# Designing a minibinder against YjgH

The target is YjgH, a bacterial protein of the RutC family. Its binding site combines a loop with a neighbouring helical surface.

Target sequence: MLDKRTPAAMPTPFAKYSHSVIVPAGTRMLFCSGQLGLGTDGVVPDDVGDQADLCFKAIGLMLADAGMDFADIVRVNAFVTDRAFMAGYMASRDRHMPSPPPASTLMIVSGFTRPEFKVEIEVIAAKRD

Starting binder, 83 residues: MEELIEIEKRLEKLQPIITIMYAAGGNPDNEELRRQYYEVIGEDDDSEFDAESYARYYAEYGRLYERAKALRAAIAAEARRNR

Predicted complex (target, then binder):
């Protein structure tokens, strides 16, 4: 079982994330490549939250392939191309993340390989079998 | 359609509030971010620059974002059926 921590001496997280996560010994770890908001129809939606939903859909498939689900996520690293996209990304993340939530990093970056991509998301997961 | 337009207007107003308060990281003593916060929310909103107000704005944004997404999906589905 992942040990998700919010130390009392630290400020309460100001979004849906834990300050840290301890992964127990004996777990399998899954490291996912970053996912971009490209639909199976080849379309990149304009809305950053819709792109993030596509990222999480792909992540869900990678988790399922490994015999895991969103509850097994240790941390989420996300990258958006504009501060204006933070809230839309966070709304999508919050629909997918378990309670208590994983660790999280969100960075503002200059861009991706195509200008229409607004967000990229990668996760690390762990599960004891 | 009119509901979606009103929701999107509200989301546009909420977006900079979320960004400013996230940047503050729960620190109400950042004078520049505090100044930007009160400028953005305007005179008709008396919400304090604090964690409680942030939680309310954050929850409101999430609810409205989900509603807007559902409305856009319904409009798209209706358009496909009525082609």
């Amino acid at each position: 079982m992942l040990d998700k921590r919010t130390p009392a001496a630290m400020p309460t997280p100001f979004a849906k994330y834990s300050h840290s996560v301890i992964v127990p010994a004996g777990t399998r770890m899954l490291f996912c490549s970053g996912q971009l908001g490209l639909g199976t129809d080849g379309v990149v939606p304009d809305d950053v939250g819709d792109q993030a939903d596509l990222c999480f859909k792909a992540i869900g498939l990678m988790l399922a392939d490994a015999g895991m689900d969103f509850a097994d996520i240790v941390r989420v690293n996300a990258f958006v191309t504009d501060r204006a996209f933070m809230a839309g990304y966070m709304a999508s993340r919050d629909r997918h993340m378990p309670s208590p939530p994983p660790a999280s990093t969100l960075m503002i970056v200059s861009g991706f390989t195509r200008p229409e991509f607004k967000v990229e998301i990668e996760v690390i997961a762990a599960k004891r079998d | 359609m009119e509901e979606l337009i009103e929701i999107e207007k509200r989301l546009e107003k909420l977006q900079p509030i979320i960004t400013i308060m996230y940047a503050a990281g729960g620190n109400p003593d950042n004078e520049e971010l505090r100044r930007q916060y009160y400028e953005v929310i305007g005179e008709d909103d008396d919400s304090e620059f604090d964690a409680e107000s942030y939680a309310r704005y954050y929850a409101e944004y999430g609810r409205l974002y989900e509603r807007a997404k559902a409305l856009r999906a319904a409009i798209a589905a209706e358009a496909r059926r009525n082609r």

The target's loop carries F14 and A15, while the helical surface runs from R83 to R95, with acidic D47 and D50 nearby. The binder faces this site with helices 1 and 3.

All structures and binding effects here come from computation, not laboratory testing. Each step makes substitutions in the binder and is compared with the running best.

## Helix 1 and the helical surface

Problem 1. After Q15R+I18F+K69P+R72A, does the binder hold the target more or less avidly?

Solution. Less avidly, the prediction suggests. Originally, Q15 and I18 rest on target A84 and A87, K69 forms salt bridges with target D50 and D53, and R72 grazes target D47 and D50. The variant has no reliable pose. Proline may disrupt helix 3, but no substitution can be singled out.

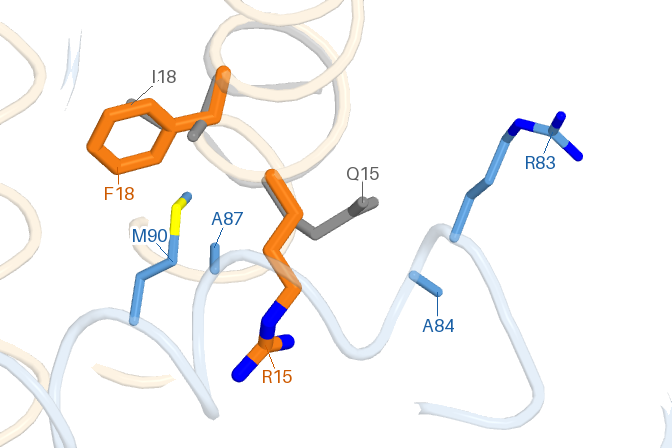
Q15R+I18F overlaid on the earlier pose near target R83, A84, A87 and M90, with old side chains gray, new ones orange and target residues blue. Each close-up shows one of several predicted models, with close polar atoms joined by dashes; the text follows the consensus of the predictions, so the two can differ.

Problem 2. Is Q15N positive, negative or null for affinity?

Solution. Most likely positive in the model. N15 still packs on target A84 and adds a hydrogen bond to its backbone, probably because the shorter amide is better placed. Binder T19 and Y61 lose some packing, yet Q15N enters the running best.

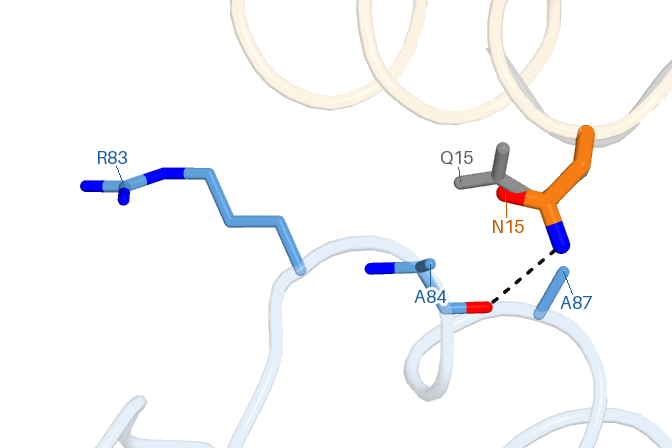
Q15N beside target R83, A84 and A87.

## Helix 3 and the target's loop

Problem 3. Would ordering Y54V+Y58F give a better binder?

Solution. No, a worse one is predicted. V54 still touches target F14 but loses the tyrosine's hydrogen bond to its backbone. F58 keeps target M90 and gains A15, but cannot hydrogen-bond to D94. Either lost bond, or the smaller side chain at 54, could be responsible.

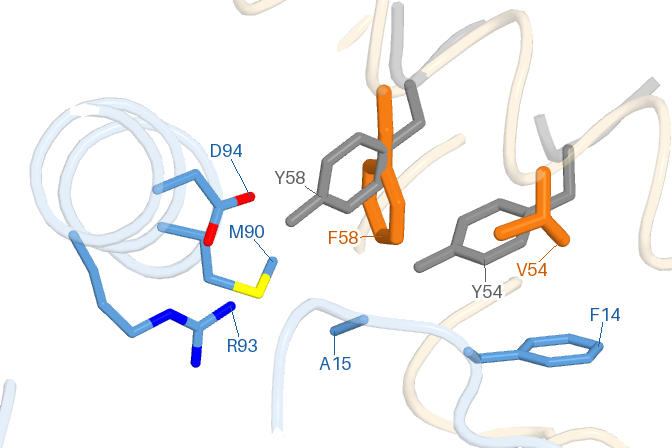
Y54V+Y58F with target F14, A15, M90, R93 and D94.

Problem 4. What does A51Q do to affinity?

Solution. It leaves predicted affinity about the same. A51 has no lasting contact, and Q51 only brushes target F14. Binder T19 gains a hydrogen bond to the backbone of target R83, without evident benefit. The running best keeps A51.

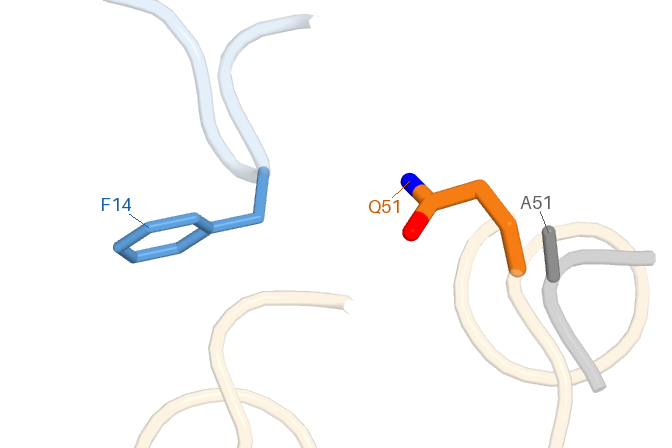
A51Q near target F14.

## The aromatic and charged positions

Problem 5. Does N15S+Y54R+Y65Q+E66R leave binding intact?

Solution. No, it severely impairs predicted binding, and no dependable pose emerges. The replaced N15, Y54 and Y65 hydrogen-bond to the backbone of target A84, F14 and G49, respectively, and Y65 also bonds to D47. E66R turns a salt bridge with target R95 into a possible repulsion. Any of these could contribute.

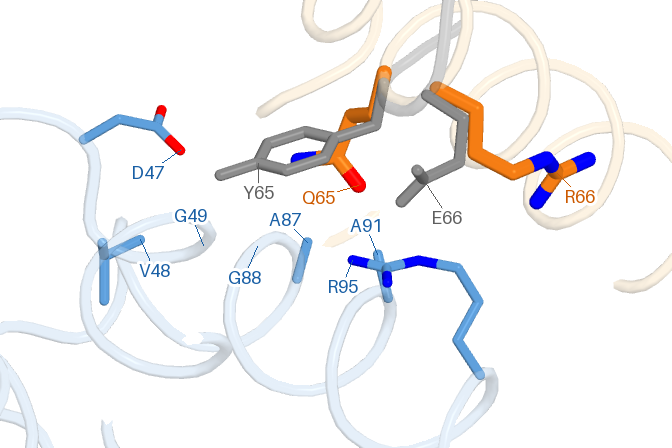
Y65Q+E66R overlaid on the earlier pose near target D47, G49, A91 and R95.

Problem 6. After Y61F, is binding more or less avid?

Solution. Apparently neither; modelled binding looks unchanged. F61 keeps the tyrosine's packing on target A87 and adds G88. The hydroxyl seems dispensable against these small residues, but the running best retains Y61.

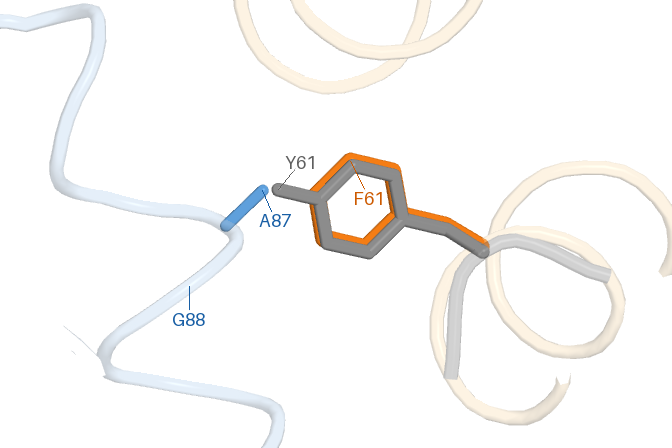
Y61F against target A87 and G88.

Problem 7. Is Y22F+E66R+K69H+R72G positive, negative or null for affinity?

Solution. Strongly negative, by prediction, with no settled pose. In the running best, Y22 packs on target F14, M86 and M90, while E66, K69 and R72 form salt bridges with target R95, D50/D53 and D47, respectively. Disturbing this charge pairing may hurt, though the lost hydroxyl and a helix-loosening glycine are also candidates.

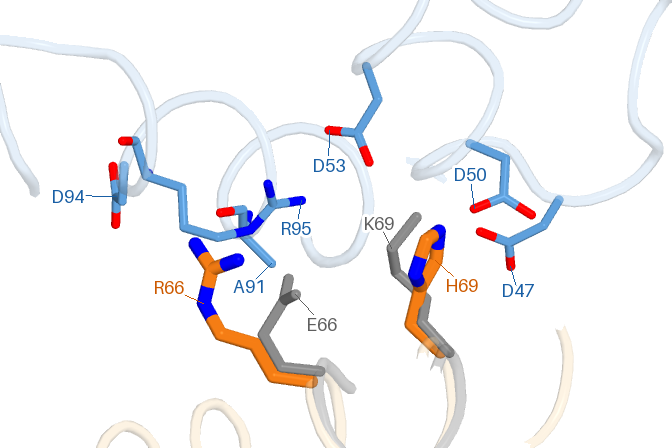
K69H+E66R overlaid on the earlier pose near target D47, D50, D53 and R95.

Problem 8. Would Y58R+R72N make a better binder?

Solution. No, the prediction is for a worse one, in a different pose. Y58 packs on target M90 and hydrogen-bonds to D94, whereas R58 lies against F14. N72 loses the salt bridge to target D47. Arginine may suit the greasy M90 surface poorly, but the two effects cannot be separated.

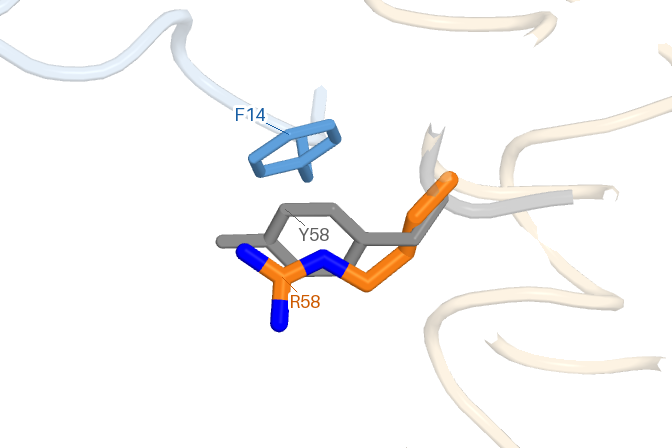
Y58R near target F14, with the old binder overlaid on the new pose.

## Around target F14 and M90

Problem 9. What does G25E+Y61H do to affinity?

Solution. It lowers predicted affinity. In a binder loop, E25 packs on target F14, which glycine only skims. H61 touches target A87 just as tyrosine does. The contacts do not explain the decline, though both substitutions bring more polar groups to nonpolar surfaces.

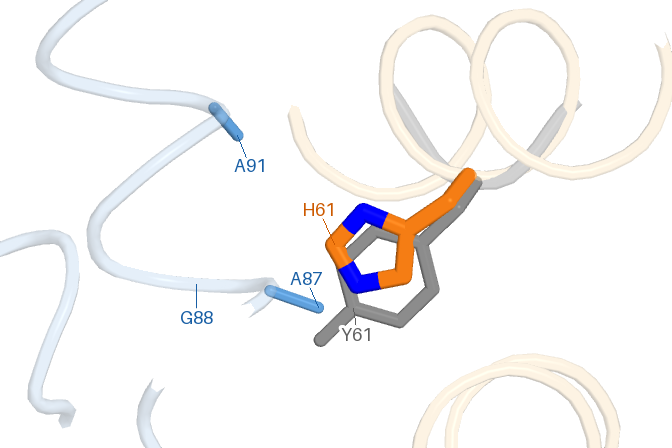
Y61H beside target A87, G88 and A91.

Problem 10. Does M21F+A51Q+Y58M+Y61F leave binding intact?

Solution. Yes, and it improves predicted binding, so all four are carried forward. Positions 21 and 51, previously without stable contacts, now pack on target F14, and Q51 hydrogen-bonds to its backbone. M58 gives up the bond to target D94 and packs on M90 and A91. F61 covers target A87 and G88.

Binder I18, T19 and Y22 gain packing on target M90, M86 and L106, respectively. Meanwhile N15 loses its hold on target A84, and Y54 loses its backbone hydrogen bond. Broader nonpolar contact plausibly outweighs these losses. A51Q and Y61F each make little difference alone, which points to M21F, Y58M or the combination.

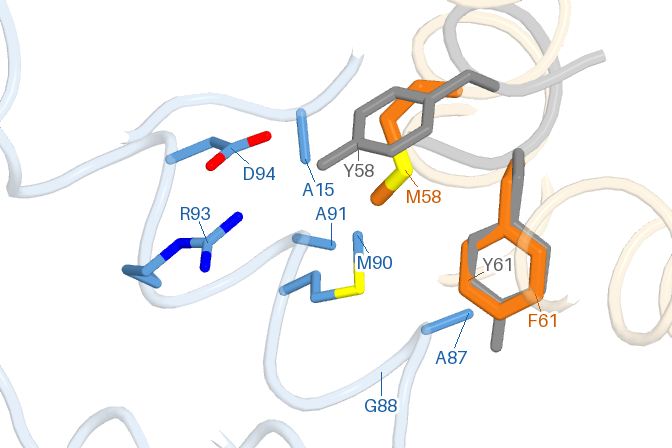
Y58M+Y61F with target A87, G88, M90, A91 and D94.

## The edges of the interface

Problem 11. After R72M, is binding more or less avid?

Solution. Far less avid, according to the model, which finds no trustworthy pose. R72 only grazes target D47 in the running best, so direct contact hardly explains so large a drop. Its positive charge may matter near the acidic patch, which fits the poorer results of the earlier variants replacing it.

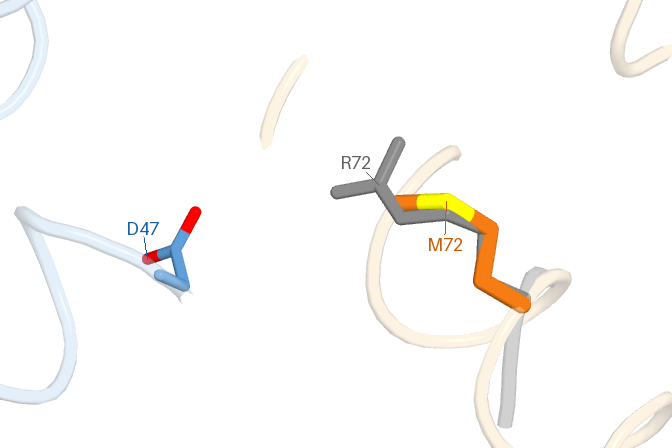
R72M overlaid on the earlier pose near target D47.

Problem 12. Is T19V+P28G+D50N positive, negative or null for affinity?

Solution. Positive, most likely, as computed, and all three join the running best. V19 packs on target M86 as threonine does, offering a methyl in place of a hydroxyl. Binder loop positions 28 and 50 remain at the fringe of target F14, and N15 regains packing on target A84. A better nonpolar match to the methionine may help, but no substitution is isolated.

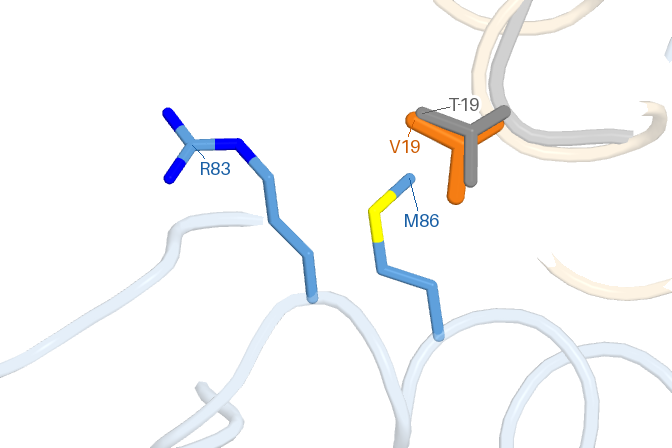
T19V beside target R83 and M86.

Problem 13. Would ordering E66A give a better binder?

Solution. No, an equivalent one is expected. A66 loses the salt bridge to target R95 and makes no replacement contact. That pair seems to contribute little, perhaps because water competes for both charges. E66 stays.

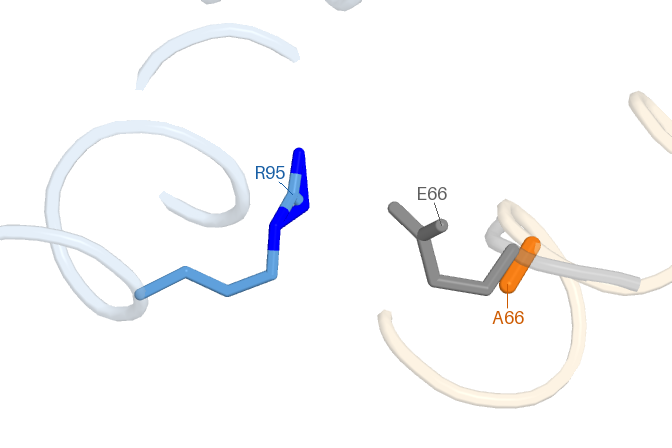
E66A near target R95.

## Packing along helices 1 and 3

Problem 14. What does I18L+A24I+Y54L+Y65R do to affinity?

Solution. It sharply lowers predicted affinity, and the pose shifts. L18 keeps target A87 but loses M90, L54 keeps target F14 but loses A15, and I24 touches F14 as alanine does. R65 forms a salt bridge with target D47 and still touches G88, but loses the tyrosine's hydrogen bond and packing at G49. Binder V19 and Y22 also lose target M86 and L106. The new charge pair apparently cannot offset the lost fit.

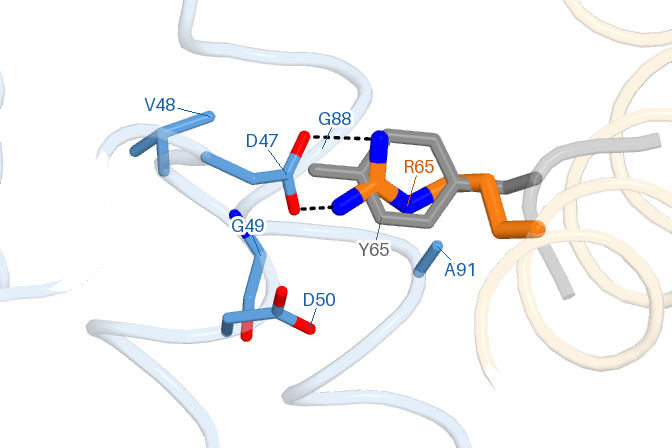
Y65R with target D47, G49, D50 and G88.

Problem 15. Does G62V leave binding intact?

Solution. Yes, and predicted binding improves. Glycine makes no consistent contact from this spot in helix 3, while valine packs on target A91. It probably fills a gap and may also stiffen the helix. G62V is carried forward.

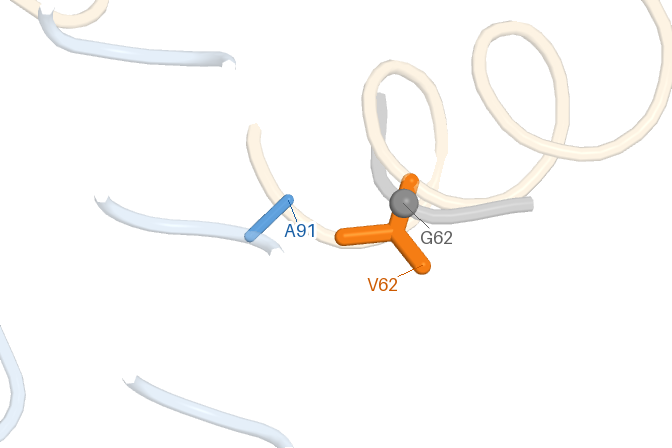
G62V against target A91.

Problem 16. After P16A+A70E, is binding more or less avid?

Solution. More avid, the model suggests, and both are kept. Neither position has a lasting target contact before or after, but binder N15 gains packing on target A87 and a hydrogen bond to its backbone. Removing the neighbouring proline may let helix 1 settle, although A70E could also contribute.

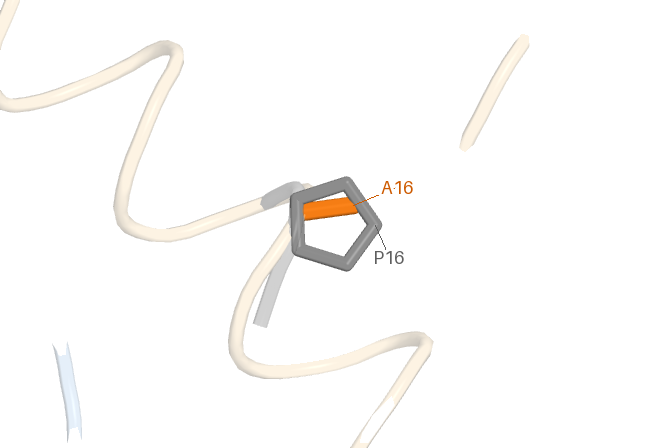
P16A, with no target residue close enough to draw.

## The whole interface

The best design overall comes from step 16. It is predicted to bind far better than the start, with a confidently modelled interface. It carries Q15N+P16A+T19V+M21F+P28G+D50N+A51Q+Y58M+Y61F+G62V+A70E.

Final binder: MEELIEIEKRLEKLNAIIVIFYAAGGNGDNEELRRQYYEVIGEDDDSEFNQESYARYMAEFVRLYERAKELRAAIAAEARRNR

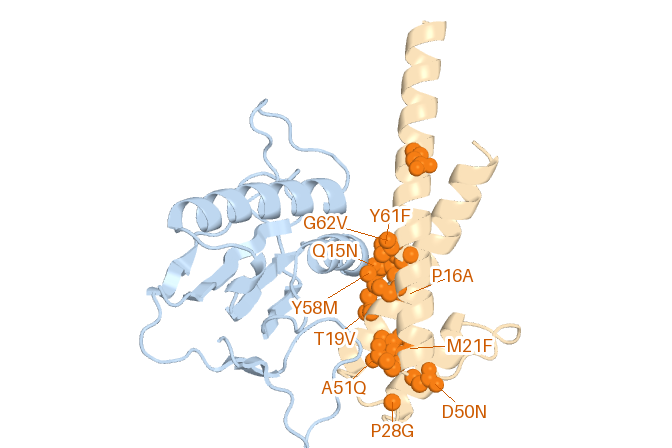
The final complex, with the target pale blue, the binder pale orange and side chains that differ from the start as orange spheres.

The predictions favor broad nonpolar packing on two parts of this target. Binder F21, A24, Q51 and Y54 surround target F14. On the helical surface, binder I18, V19, Y22 and M58 cover target M86 and M90, while F61 and V62 meet target A87, G88 and A91. Either phenylalanine or tyrosine serves at 61.

They also favor a few well-placed polar groups: a short amide at binder 15 for the target's helical backbone, and tyrosine at 65 for target D47 and G49. Positive side chains at binder 69 and 72 suit the acidic patch, with direct evidence only for R72. The E66 salt bridge appears optional.

Above all, the predictions argue against losing R72. More tentatively, since these substitutions come only in groups, they disfavor proline within the contacting helices, replacing Y54 or Y65, arginine at binder 58 or 66, and more polar side chains at binder 25 or 61.